# Side-chain swaps in a minibinder against Fibrobacter stage V sporulation protein G-like protein

The binder covered a patch of strands and neighbouring loops on the stage V sporulation protein G-like protein of Fibrobacter, a surface that mixes aromatic and aliphatic side chains with charged ones. The binder had 66 residues and met this patch with two helices. All structures and outcomes described here are a structural model's predictions, plausible but not verified by experiment.

Target sequence, possibly one domain of the protein: MTNVQVFPFKEGANLGHMKGLATIVLNDQIQIRGLRVMDGENGMFVGYPIDTFYKGEDYRTVCLPITRQLREHIENCVLEKYQAAVA

Starting binder: SLFASLSSDEQLDFLQDRMEEAAEAAVAAVRAKAGGGGASKRQLDRARFRVFDRFKDMIYDVMDSQ

Modelled complex:
């Protein structure tokens, strides 16, 4: 059971590719905050939480799905909720 | 305070507006520093992310209070 909450940014917001903020709860057991709804060149995707204390050139994620099955599940759930919120 | 008297929807709208204003200012500052050659997409995305990061916890606090 995956619960999703999405806060869509307003249309025309000057936040670049970031279109919304999301939170998920996997199996009623683990909450992941800081997910971003992203609008990239090849379609929409989910951006995963970034370590904000790291000041290097490369961003470093602190939480991400490591299997294709879970990655696709999260993206499907989050993007479906986003599309419903903006419809 | 005035913010505390707003509904949750009004609080989210207020935070969104402040975040958009901050993002616009951050992007303008990065572009001004880059000069005529222009800021890279990566530089602009980083500026926007920093603003988003400043506001996200306040947005979560409002959403959690619903």

Each candidate was made by swapping binder residues in the running best and was then compared with it.

Candidate 1. Q16K was predicted to strengthen binding and became the running best. In helix 1, Q16 had rested against the target's F9 and K10. The lysine kept those contacts, reached target F7 and hydrogen-bonded to the backbone of target P8. Its long carbon stem and terminal amine probably suited aromatic rings beside an exposed carbonyl. Binder E20 also gained a hydrogen bond to target N14, while binder D13 lost its salt bridge to target K10.

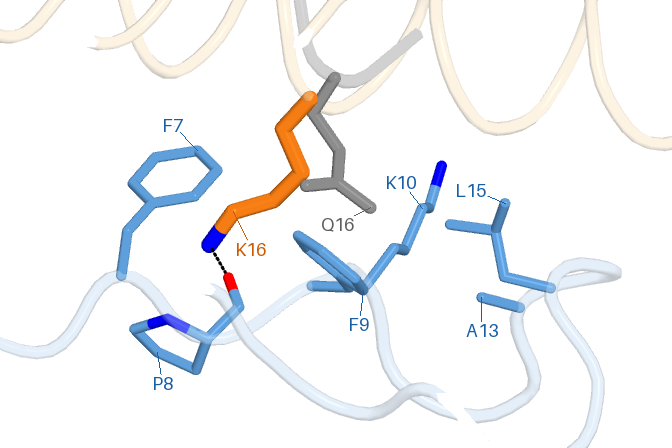
Q16K beside target F7, P8, F9 and K10, with the old side chain gray, the new one orange and target residues blue, as in all close-ups. Dashes in these pictures mark polar contacts in a single prediction; some don't hold up in repeat predictions, and the text doesn't count them.

Candidate 2. A23S ranked lower. The helix 1 alanine had sat against the target's N14 and L15. Serine stayed on L15 and hydrogen-bonded to the N14 backbone, but binder E20 lost its hold on that asparagine and binder K16 left target F9. The new bond apparently did not repay the disturbance around it.

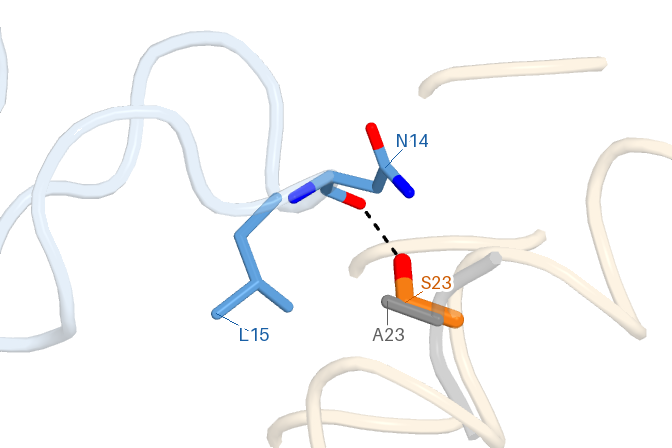
A23S with target N14 and L15.

Candidate 3. R42Y/K56L had a strongly negative predicted effect. In helix 2, R42 had formed a salt bridge and a backbone hydrogen bond with target E57, and K56 had lain against target L21. Both positive charges were removed, and the variant could not be placed reliably on the target. Neither swap could be blamed individually.

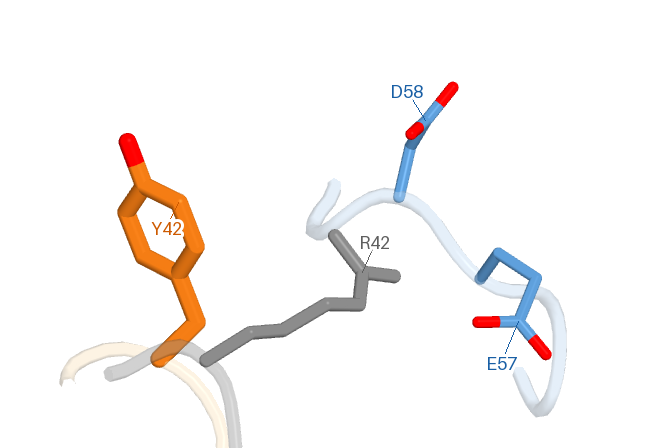
R42Y near target E57 and D58, with the variant laid onto the earlier design's pose.

Candidate 4. Predicted affinity was much lower with M19F/E20Y. In helix 1, phenylalanine touched the target's F9 and L15, as methionine had. Tyrosine gave up the glutamate's hydrogen bond to target N14 for one to the target's K10 backbone, and spread over F9, A13 and L15. Meanwhile binder K16 lost contact with target F9 and K10, and binder D17 lost its salt bridge to that lysine. Adjacent new rings may have crowded the loop.

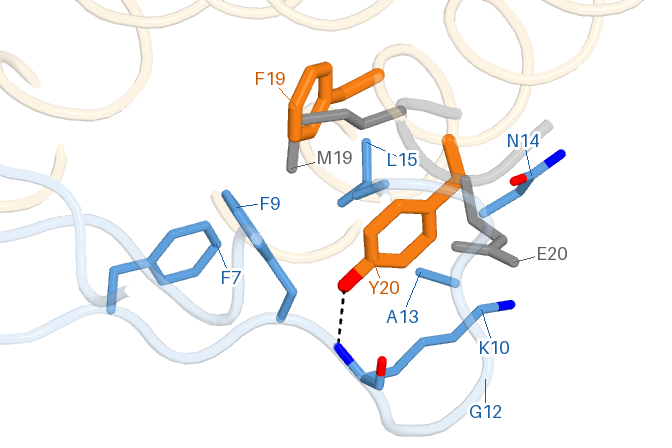
M19F/E20Y among target F9, K10, A13, N14 and L15.

Candidate 5. K16E/D61E was predicted to weaken binding. Glutamate at 16 still lay on the target's F7, F9 and K10, but its backbone hydrogen bond moved from P8 to K10, and binder E20 let go of target N14. Position 61 in helix 2 had no lasting contact with either side chain. That pointed to the charge reversal at 16, though it was not tested alone.

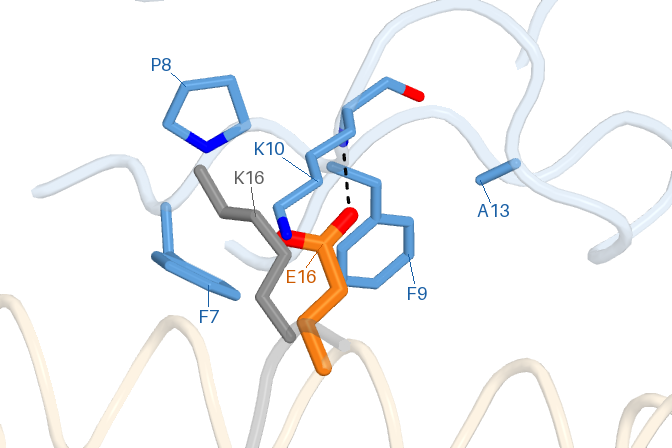
K16E with target F7, P8, F9 and K10.

Candidate 6. M19A ranked far lower. Methionine had lain against the target's F9 and L15, and with alanine the model found no dependable binding arrangement. A methyl group was probably too short to fill the space between these hydrophobic side chains.

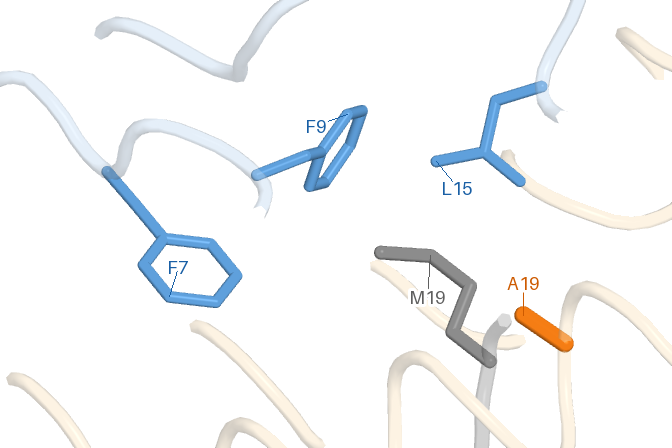
M19A with target F7, F9 and L15.

Candidate 7. For R46F, the predicted effect was strongly negative. This helix 2 arginine had only grazed the target's G56, E57 and Y59, yet the variant had no trustworthy placement. Such light contacts did not explain so large a loss.

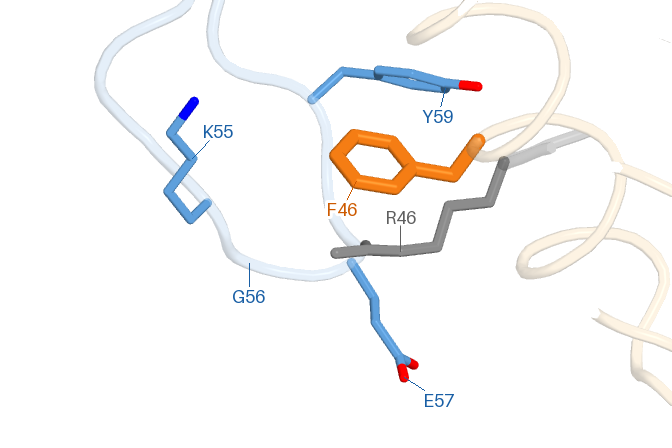
R46F near target K55, G56, E57 and Y59.

Candidate 8. E20D/R48Y was predicted to weaken binding greatly. E20 had hydrogen-bonded to target N14, while R48, from helix 2, had bonded to that residue's backbone and run along the target's N14, L15 and G16. The variant's position was too uncertain to read contacts from. A shorter acid and a rigid ring may have loosened both helices' grip on this loop, but their shares could not be separated.

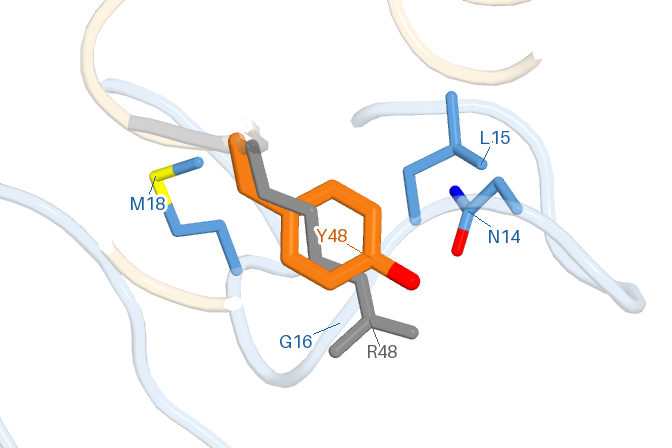
R48Y with target N14, L15, G16 and M18.

Candidate 9. I59F lowered predicted affinity. The helix 2 isoleucine had nestled against the target's F7 and L21. Phenylalanine touched target F9 as well, but binder K16 lost both F7 and its bond to the target's P8 backbone, and binder D13 replaced D17 as the salt-bridge partner of target K10. The larger ring seemed to gain contact at helix 1's expense.

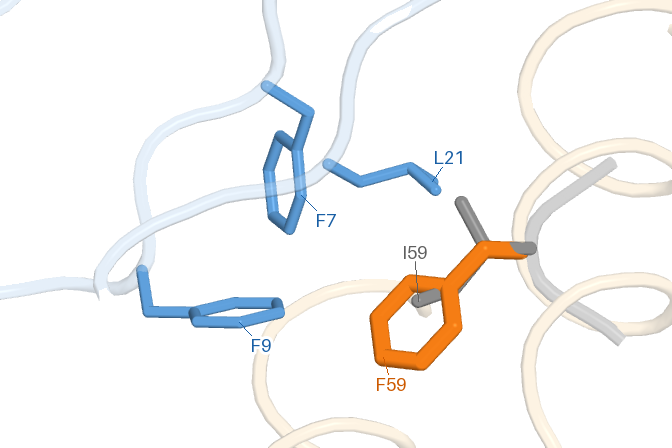
I59F with target F7, F9 and L21.

Candidate 10. R48Q ranked lower. Glutamine kept the hydrogen bond to the target's N14 backbone and added one to G16, but no longer lay against that glycine. Binder E20 also lost target N14, and binder K16 lost target F9. Together with the earlier tyrosine, this suggested that arginine's length or charge suited the loop in a way hydrogen bonds alone could not replace.

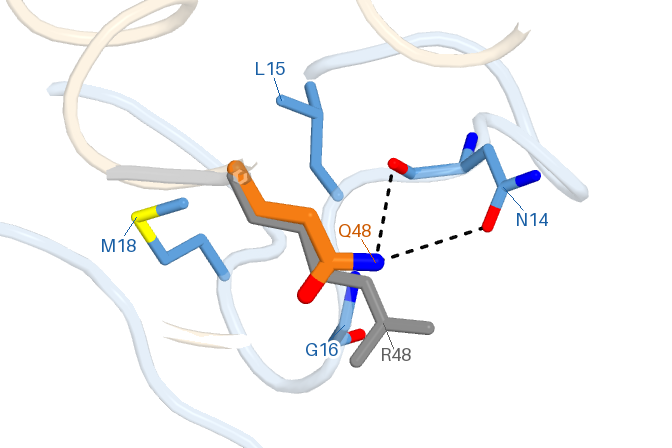
R48Q with target N14, L15, G16 and M18.

Candidate 11. The predicted effect of E20Q/M63L was positive, and both swaps entered the running best. Glutamine at 20 stayed on target K10 and exchanged N14 for A13. Target N14 instead met binder V27 and gained a hydrogen bond from binder R48. Near the end of helix 2, leucine leaned on target Q5 as methionine had. The neutral amide may have let the loop settle differently, but neither swap was tested separately.

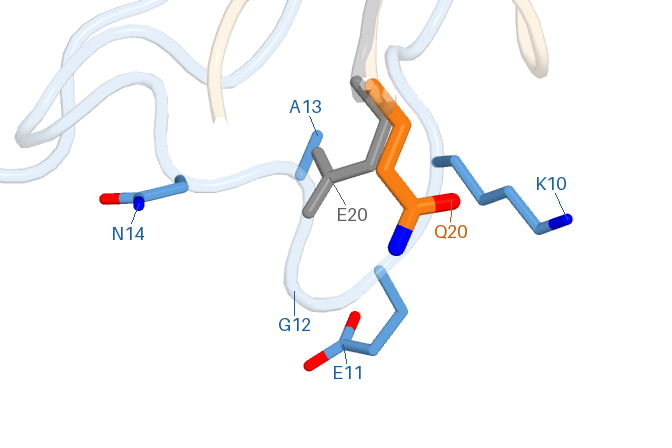
E20Q along target K10, E11, G12, A13 and N14.

Candidate 12. With K16M/R42E, predicted affinity was lower. Methionine covered the target's F7, F9 and K10 but had no amine to offer the P8 backbone. Binder R42 had been bonded to the target's E57 backbone and salt-bridged to its D58, whereas glutamate made no lasting contact. Either the missing amine or a negative charge facing an acidic loop could have been responsible.

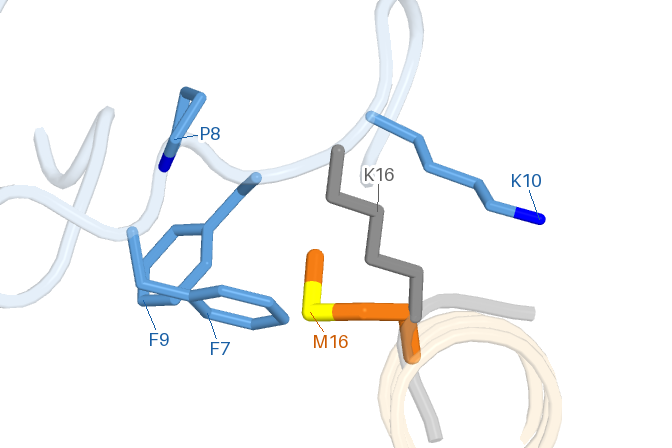
K16M with target F7, P8, F9 and K10.

Candidate 13. K41R left the ranking essentially unchanged and was not kept. The helix 2 lysine had no stable target contact in the running best, and arginine only brushed the target's H17 and E41. Exchanging one positive side chain for another at the rim seemed to matter little.

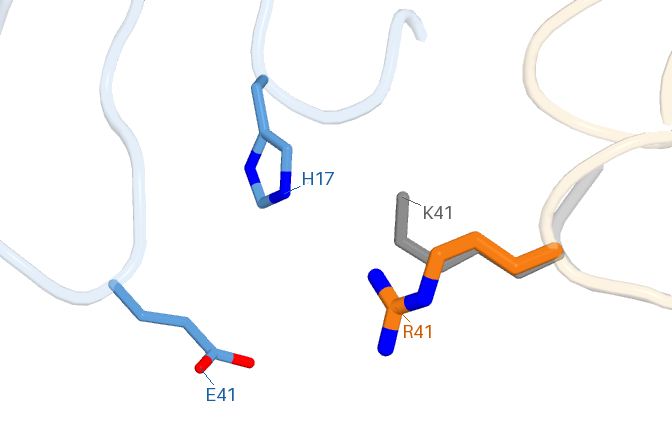
K41R near target H17 and E41.

Candidate 14. K56F brought a large fall in predicted affinity. Lysine had rested on target L21, and the variant could not be positioned with any certainty. Leucine here had also been part of a much poorer candidate, so a hydrophobic neighbour did not necessarily call for a hydrophobic residue. The site may have needed lysine's slim, flexible chain or its charged tip.

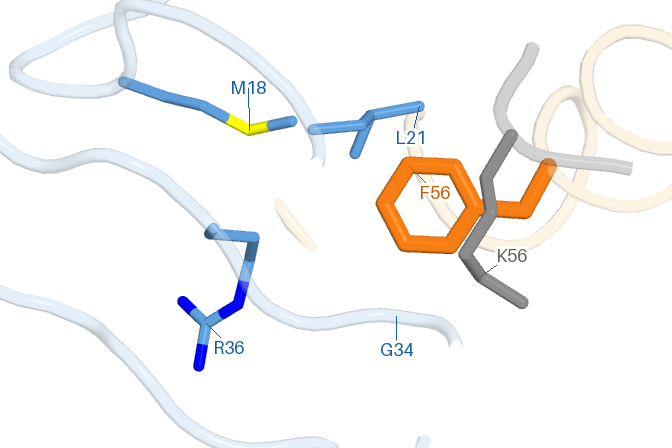
K56F near target M18, L21, G34 and R36.

Candidate 15. E24A was neutral for predicted binding, and the running best stayed as it was. Glutamate and alanine at this helix 1 position both merely skimmed target N14. Contacts with that asparagine shifted, with binder Q20 gaining a backbone hydrogen bond and binder R48 losing a bond, but the glutamate itself appeared dispensable.

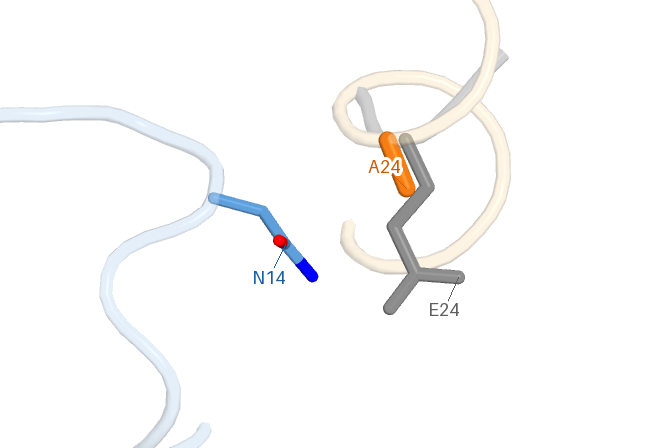
E24A near target N14.

Candidate 16. F49D ranked much lower. The helix 2 phenylalanine had lain across the target's R36, I50 and Y59. Aspartate formed a salt bridge with R36 but gave up all that packing, and binder K56 and L63 lost their contacts with target L21 and Q5. An ion pair was apparently a poor substitute for a broad nonpolar face.

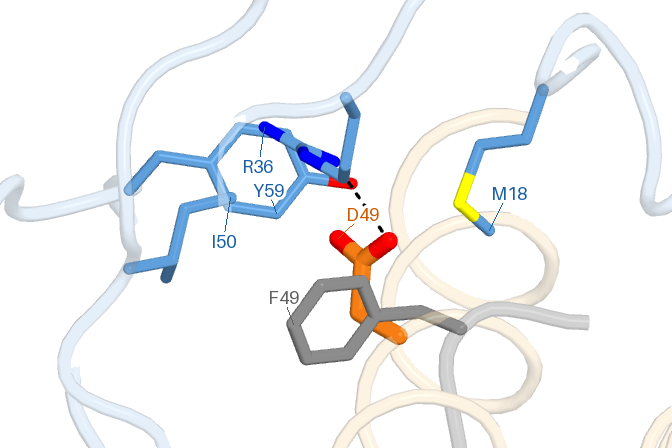
F49D with target M18, R36, I50 and Y59.

Candidate 17. L63Y raised predicted affinity and was carried into the running best. Tyrosine leaned on target Q5 just as leucine had, and no other contact changed. A flat ring may have covered the glutamine better, but the contacts alone did not account for the gain.

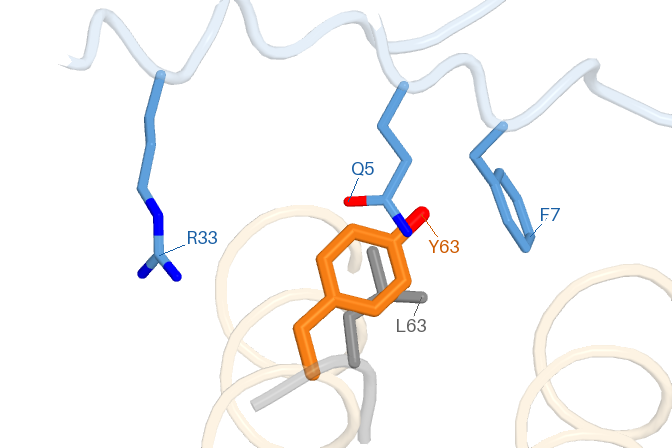
L63Y with target Q5, F7 and R33.

Candidate 18. K16L/Q20K was predicted to weaken binding sharply. Leucine at 16 kept target F9 and reached A13, but lost F7, K10 and the P8 backbone bond. Lysine at 20 left target K10 for L15 while staying on A13. Binder L12 also lost target F7, and binder D17 its salt bridge to target K10. Helix 1 seemed to have shifted, perhaps through the missing amine, repulsion between lysines, or both.

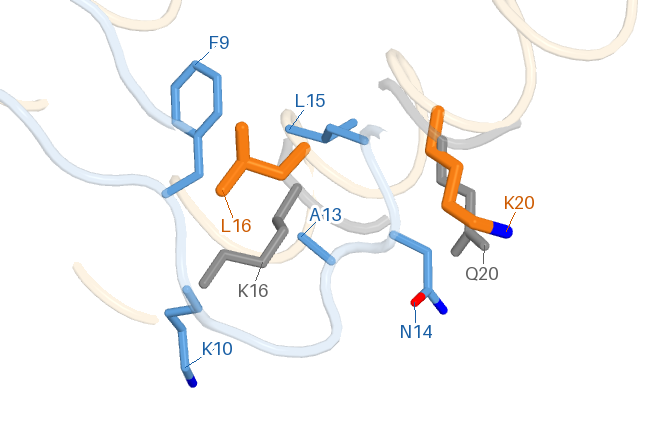
K16L/Q20K with target F9, K10, A13, N14 and L15, with the old binder laid onto the new pose.

The best design overall was candidate 17, which carried Q16K/E20Q/M63Y relative to the start. It ranked far higher than the starting binder, and its interface was modelled with confidence.

Final binder: SLFASLSSDEQLDFLKDRMQEAAEAAVAAVRAKAGGGGASKRQLDRARFRVFDRFKDMIYDVYDSQ

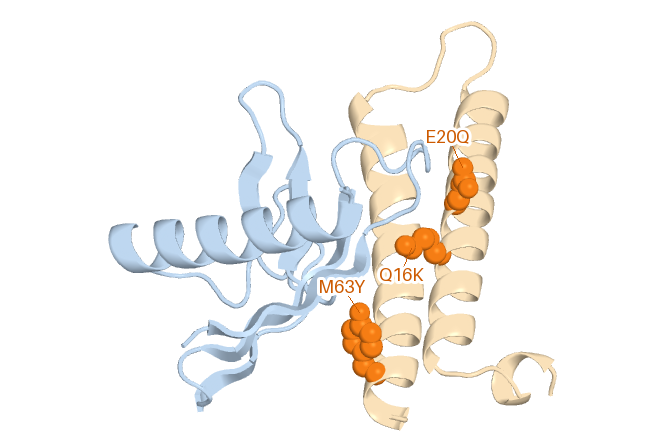
The whole final complex, with the target pale blue, the binder pale orange and side chains that differ from the start as orange spheres.

The predictions favored a hydrophobic centre with well-fitted side chains: binder M19 on target F9 and L15, binder I59 on target F7 and L21, and the ring of binder F49 on target R36 and I50. Binder F52 and Y60 also made broad contact around target L21, but were never varied. Around that centre they favored long, positive side chains: lysine at 16 reaching the target's P8 backbone, arginine at 48 along its N14 to G16 loop, lysine at 56 over its L21, and arginine at 46 for reasons that stayed unclear. Alanine suited 23 and tyrosine suited 63. Glutamine at 20 and arginine at 42 were supported only by paired swaps, while 24 and 41 tolerated the changes tried.

The changes to avoid, by these predictions, were shrinking 19, putting phenylalanine at 46, 56 or 59, and trading established packing for a hydrogen bond or salt bridge, as at 23, 48 and 49.